Researcher: The target is bacterial single-stranded DNA-binding protein: MAGVNRVILIGNLGQDPEVRYLPNGGAVANLSVGVSEQWKDKSTGERKQKTEWCRVVLFGKPAEVAGEYLRKGSQVYMRTCHRII

The starting minibinder is: SPNPPLAIALLVLLLSRLKEKGSKEELVEIVKESKKEIYEIIEKSDLSEEEKKKQKKIAKEIADWIIENADEYIAQLQKAN

Predicted complex (target, then binder):
């Protein structure tokens, strides 16, 4: 998968992390990360914006840390695995 | 609020990549690379030197935990998918 594993995206959480615990005591956190792009429309001169929403699931220590430190609006970094067309 | 959760970005980076690679050896490589990248981001930030040390410590703890628990971590991520 050439060309896609080198991109680091910056996004913001759309809501507080949803943290739950498995029967064995392990933590699970669900994140909703919004990645926005802004540009100026050449034909109208208006500023445009597009947001892509990524769902991220964390387990164990990572999930506990996310629940402790992240809130709605928190900035996070991610590396997408999607191929660029 | 300008809360710099830079150490937690390591977690998000790792999760987004595990499904693509799928092997323990690649997980360990990704974690080490991601740790280096996060350390650089922390160093270039406007954080105090004390906060930079705290963020690096958190990133190291997470990276070490994932490496130490790699087989189980991969299995849990694959089940969630």
């Amino acid at each position: 998968m050439a060309g896609v594993n080198r991109v680091i995206l910056i996004g913001n959480l759309g809501q507080d992390p949803e943290v739950r615990y498995l029967p064995n005591g392990g933590a699970v956190a669900n994140l909703s990360v919004g990645v926005s792009e802004q540009w100026k429309d050449k034909s109208t001169g208006e500023r445009k914006q597009k947001t892509e929403w990524c769902r991220v699931v964390l387990f164990g220590k990572p999930a506990e840390v996310a629940g402790e430190y992240l809130r709605k609006g928190s900035q996070v970094y991610m590396r997408t695995c999607h191929r660029i067309i | 609020s300008p809360n710099p959760p830079l150490a937690i970005a390591l977690l998000v980076l790792l999760l987004s990549r595990l499904k693509e690679k799928g092997s323990k050896e690649e997980l360990v490589e990704i974690v080490k690379e991601s740790k280096k990248e996060i350390y650089e981001i922390i160093e270039k930030s406007d954080l105090s030197e004390e906060e930079k040390k705290k963020q690096k410590k958190i990133a190291k703890e997470i990276a070490d935990w994932i490496i130490e628990n790699a087989d189980e971590y991969i299995a849990q991520l694959q089940k969630a998918n």

Modeller: All structures and outcomes here are computed, with each change's effect inferred from a predicted interface rather than measured.

Researcher: The first design has S16G and E20D. Binder Ser16 hydrogen-bonds to the backbone of target Arg79, while Glu20, in a binder loop, has no lasting contact.

Modeller: Predicted binding is essentially unchanged, so the starting design remains the reference. Neither new residue engages the target, and binder Leu6 leaves target Tyr77. The serine's hydrogen bond appears dispensable.

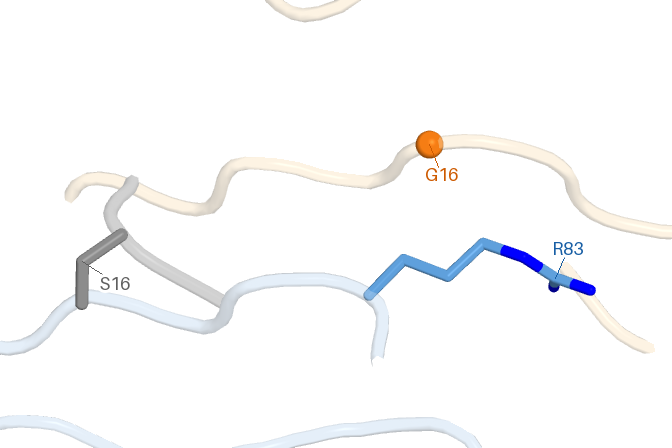
S16G with target Arg83, showing the old side chain in gray, the new in orange and the target in blue. Only one of the repeated predictions is pictured each time, with dashes for its possible hydrogen bonds; some don't hold up in repeat predictions, and the text doesn't count them.

Researcher: What about I41W and Y73M? Ile41, in binder helix 2, rests on target Tyr77, and Tyr73, in helix 3, on target Phe59.

Modeller: This comes out behind in the prediction, with no reliable placement of the binder. Tryptophan may be too bulky, or methionine a poor replacement for an aromatic ring.

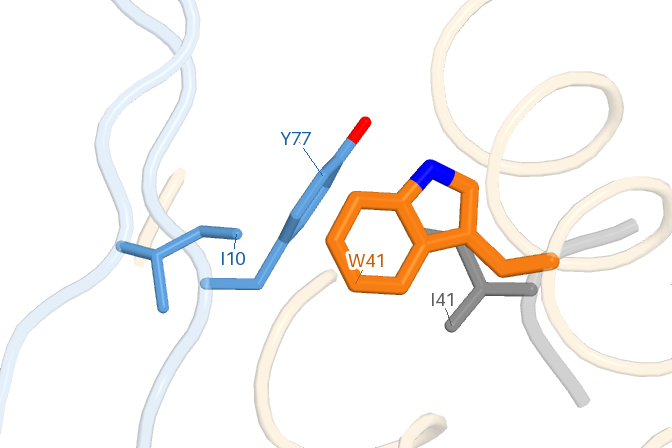
I41W with target Ile10 and Tyr77.

Researcher: And V12I with K36E? Val12, in binder helix 1, meets target Met78; binder Lys36 has no steady partner.

Modeller: It scores level with the reference and is set aside. The binder shifts, with Ile12 against target Leu58 and its Glu36 free. This hydrophobic patch seems to accommodate a slightly larger side chain.

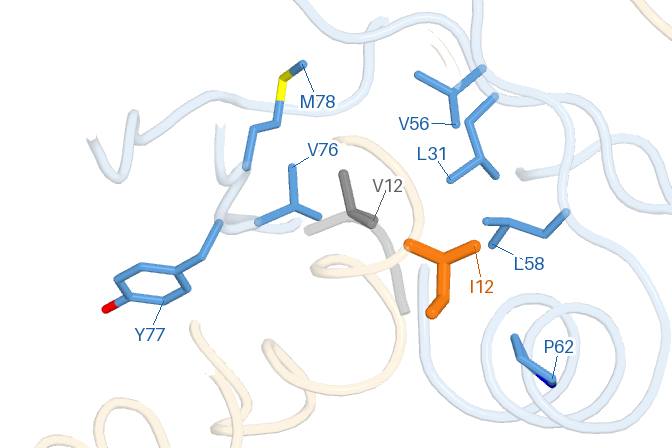
V12I with target Leu31, Leu58 and Met78.

Researcher: Next are L11K and E37K. Binder Leu11 lies against target Pro62, and binder Glu37 forms a salt bridge with target Arg79.

Modeller: Predicted binding is reduced, and the pose is uncertain. Lys37 could repel the target arginine, while Lys11 brings charge into a nonpolar contact; either might be responsible.

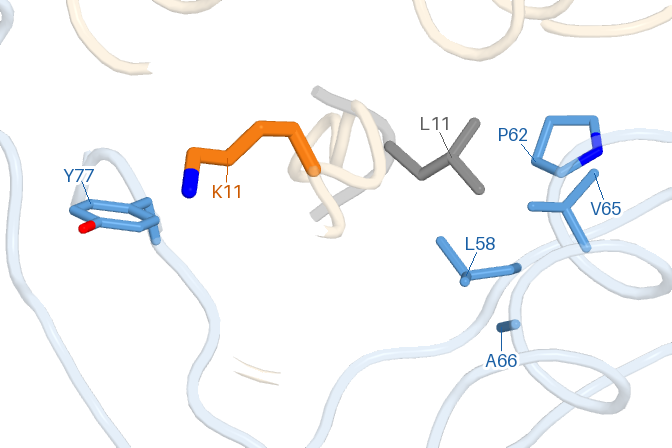
L11K with target Leu58, Pro62 and Val65.

Researcher: How do L13I and Y73F fare? Binder Leu13 spans target Tyr77, Met78 and Arg79, and binder Tyr73 meets target Phe59.

Modeller: They are expected to hurt. No dependable pose emerges to explain why, though branching near the backbone at 13 or losing the hydroxyl at 73 could matter.

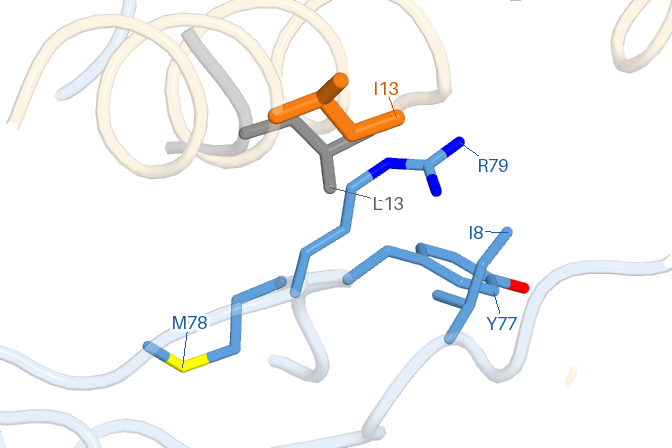
L13I with target Tyr77, Met78 and Arg79.

Researcher: Consider E20Q, I66M and L77I. The binder's Glu20 is free, while its Ile66 and Leu77 touch target Pro62 and Phe59, respectively.

Modeller: Predicted binding hardly moves, so the reference stands. In a shifted pose, Met66 keeps the proline contact, Ile77 loses the phenylalanine, and binder Ile8 leaves target Tyr69. Methionine seems an adequate hydrophobic substitute.

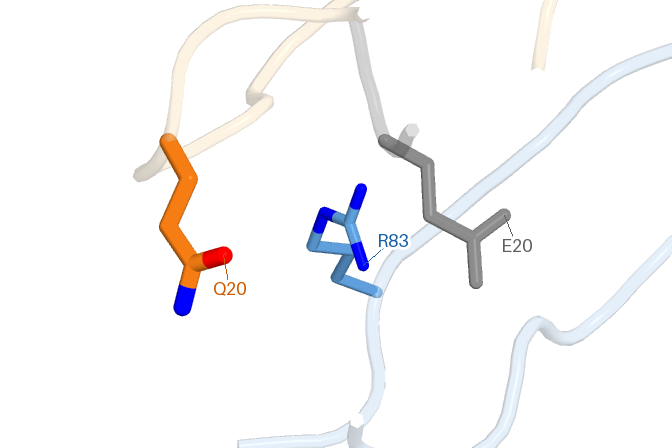
E20Q with target Arg83.

Researcher: What of S16T and I62V? Binder Ser16 bonds to target Arg79's backbone, and binder Ile62 sits against target Pro62 and Val65.

Modeller: This comes out ahead in the prediction and becomes the reference. Val62 keeps both partners, while Thr16 has no stable contact. The binder shifts, its Leu6 gaining target Gln75 and its Ile8 losing target Val65. The smaller valine may let the helices settle differently, but neither substitution is isolated.

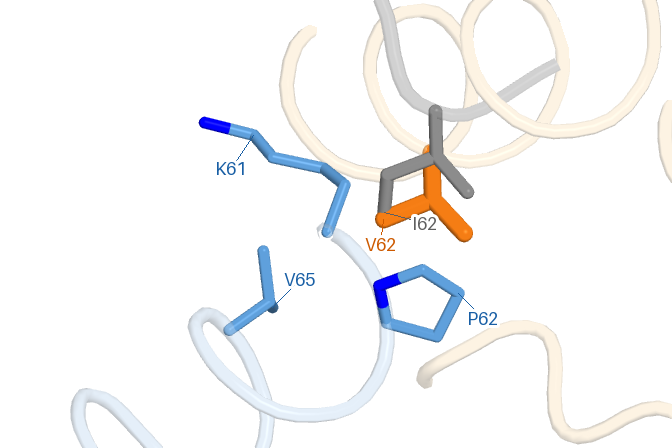
I62V with target Lys61, Pro62 and Val65.

Researcher: Then L13R and V62K? Binder Leu13 now only grazes target Arg79, and Val62 lies against target Pro62 and Val65.

Modeller: The design scores far below the reference, without a trustworthy pose. Burying lysine against a nonpolar helix surface is probably costly, and Arg13 may also repel target Arg79.

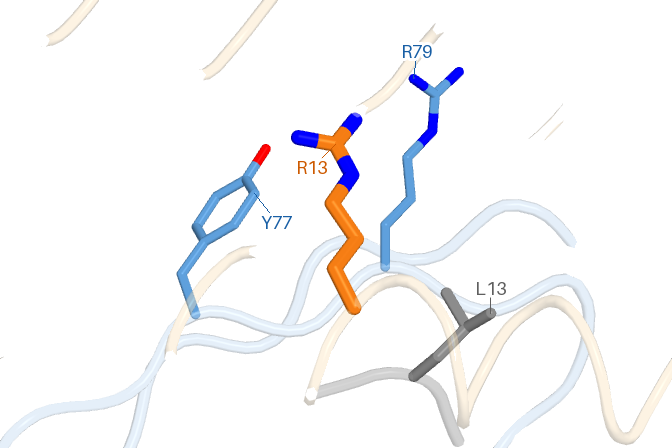
L13R with target Tyr77 and Arg79.

Researcher: Take L10F and W65Y. Binder Leu10 brushes target Tyr77, while binder Trp65 covers target Gly60, Lys61 and Pro62.

Modeller: Predicted binding is reduced, and the binder's placement is unclear. Tyrosine may cover the start of that target helix less well than tryptophan, though added bulk at 10 could contribute.

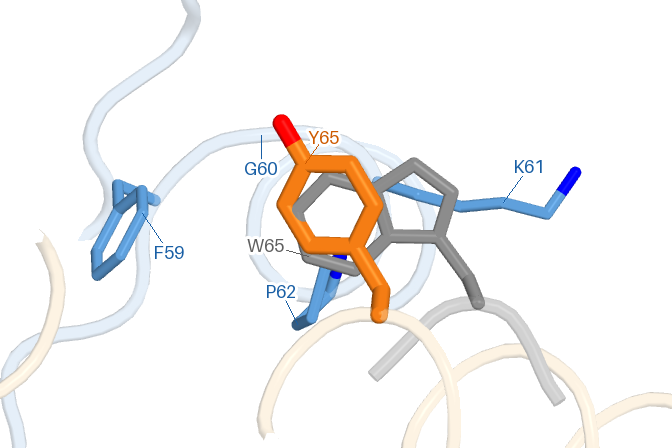
W65Y with target Phe59, Gly60, Lys61 and Pro62.

Researcher: And K19I with E20Y? Binder Lys19 has no steady contact, and Glu20 just reaches target Arg83.

Modeller: The prediction is about even, and neither is kept. Both new side chains stay unengaged, which may explain the indifference. The pose shifts, separating binder Leu6 from target Gln75.

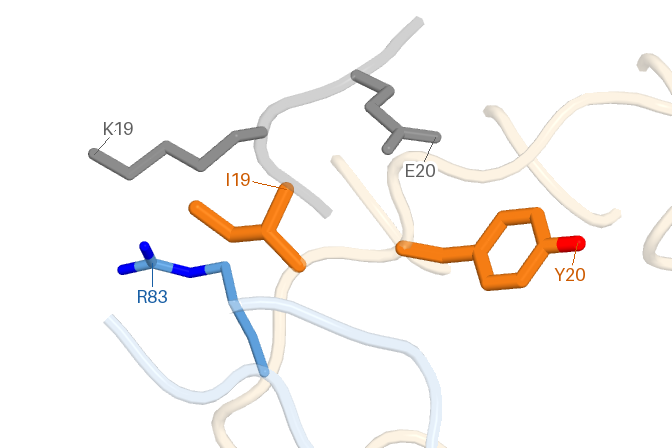
E20Y and K19I with target Arg83.

Researcher: What about L10Y and L13Q? These binder leucines lightly touch target Tyr77 and Arg79, respectively.

Modeller: Predicted binding is effectively unchanged, and the reference stays. The same faint contacts persist, suggesting that position 10 has room for a ring and 13 tolerates a polar side chain.

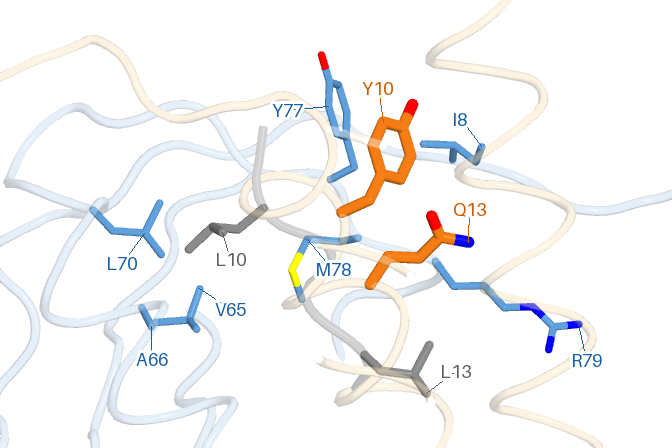
L13Q and L10Y with target Tyr77, Met78 and Arg79.

Researcher: Next come R17M and Q76F. Binder Arg17 has no lasting contact in this reference, and binder Gln76 rests on target Phe59.

Modeller: Predicted binding is improved, and both carry forward. Phe76 nestles among target Val28, Val57, Leu58 and Phe59, while Met17 grazes target Cys81. As the pose shifts, target Phe59 trades binder Leu77 and Ala80 for Trp65. Covering that hydrophobic patch plausibly helps, though removing the arginine's charge may too.

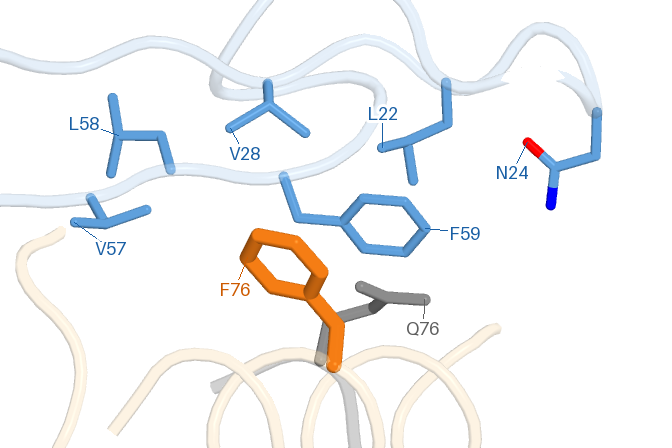
Q76F with target Val28, Val57, Leu58 and Phe59.

Researcher: How about E61Q and Y73W? Binder Glu61 skims target Lys61, and binder Tyr73 still meets target Phe59.

Modeller: This comes out behind in the prediction. Gln61 still skims the lysine, and Trp73 reaches target Leu58, Phe59 and Pro62, so the contacts don't explain the loss. Crowding or weaker charge attraction might.

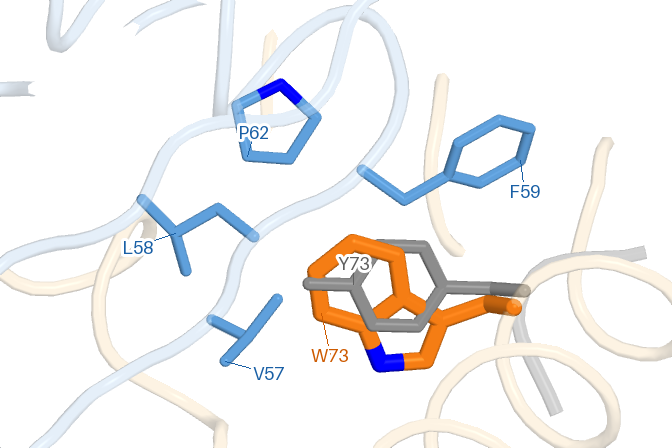
Y73W with target Leu58, Phe59 and Pro62.

Researcher: And E37R with F76I? Binder Glu37 touches target Ile8 and pairs with target Arg79; Phe76 covers the patch around target Val57.

Modeller: Predicted binding is greatly reduced. The binder shifts, Arg37 loses the salt bridge, and Ile76 retains only target Phe59. Charge reversal and reduced hydrophobic coverage could both contribute.

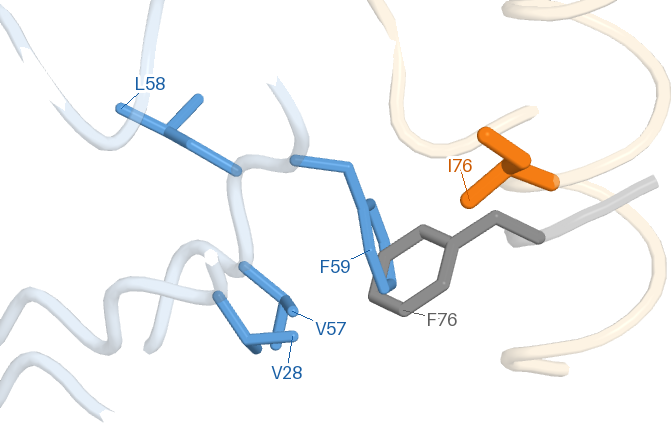
F76I with target Val28, Val57, Leu58 and Phe59.

Researcher: What happens with L13K, L15N and I41R? Binder Leu13 and Leu15 brush target Arg79 and Cys81, respectively, and binder Ile41 leans on target Tyr77.

Modeller: The design scores above the reference and replaces it. In a shifted pose, Lys13 lies along target Tyr77, Met78 and Arg79, its backbone hydrogen-bonding to Tyr77's. Asn15 bonds to target Val57's backbone and touches Leu58, while Arg41 only grazes target Ile8 and Tyr77. Binder Pro4 gains target Leu70 and Ser74, and binder Pro5 gains target Tyr69. Satisfying backbone groups on the target's strands may explain the gain, but no single substitution can be credited.

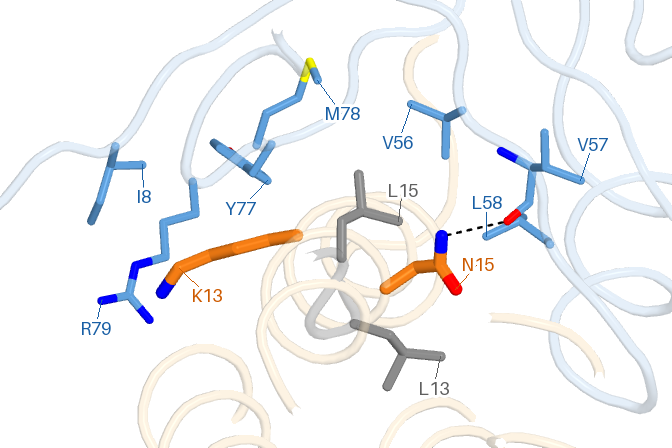
L13K and L15N with target Val57, Leu58, Tyr77 and Arg79.

Researcher: And I8V with K19Q? Binder Ile8 contacts target Val65, Tyr69 and Leu70, while binder Lys19 is unengaged.

Modeller: Together they are expected to help, and both are kept. Val8 holds the same partners, and Gln19 brushes target Val57 and His82. Binder Val12 trades target Val56 for Leu31, binder Thr16 picks up Val56, and binder Glu20 loses a salt bridge to target Arg79. The smaller valine may seat helix 1 better, though removing the lysine could also matter.

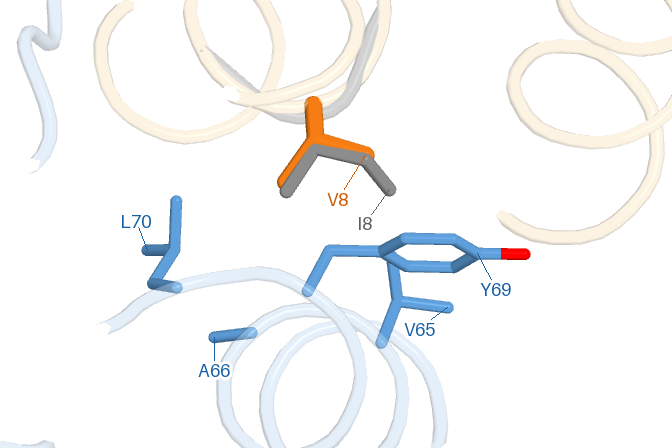
I8V with target Val65, Tyr69 and Leu70.

Researcher: Which design is best overall?

Modeller: That one, which scores far above the start and has a confidently predicted interface. It carries I8V, L13K, L15N, S16T, R17M, K19Q, I41R, I62V and Q76F: SPNPPLAVALLVKLNTMLQEKGSKEELVEIVKESKKEIYERIEKSDLSEEEKKKQKKIAKEVADWIIENADEYIAFLQKAN

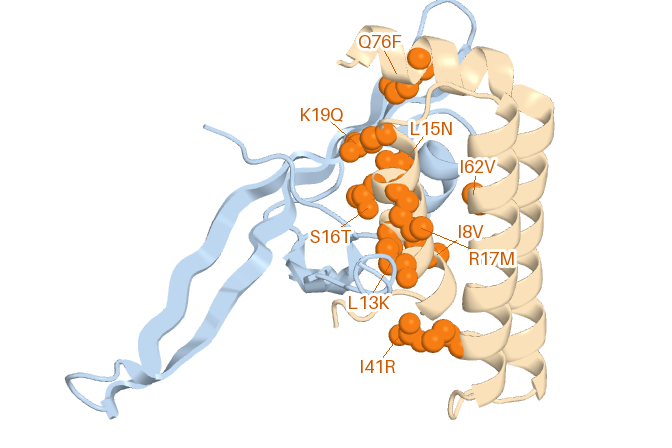
The final complex, with the target pale blue, the binder pale orange and substituted side chains as orange spheres.

Researcher: What does this target want from a binder?

Modeller: The predictions favor compact hydrophobic residues at binder positions 8 and 62, against the target helix spanning Pro62 to Tyr69, and at 12, against target Leu31 and Val76. Along the target's strands, they favor a long, unbranched side chain at 13 and small hydrogen-bonding ones at 15 and 16, which in the final design reach the backbones of target Val57 and Arg79. Around target Phe59, they favor the binder's aromatic Trp65, Tyr73 and Phe76.

They also favor keeping position 37 acidic, avoiding lysine at 11 and 62, and leaving Tyr73 alone, since every design replacing it falls behind. Because the substitutions come in groups, each of these preferences remains an inference.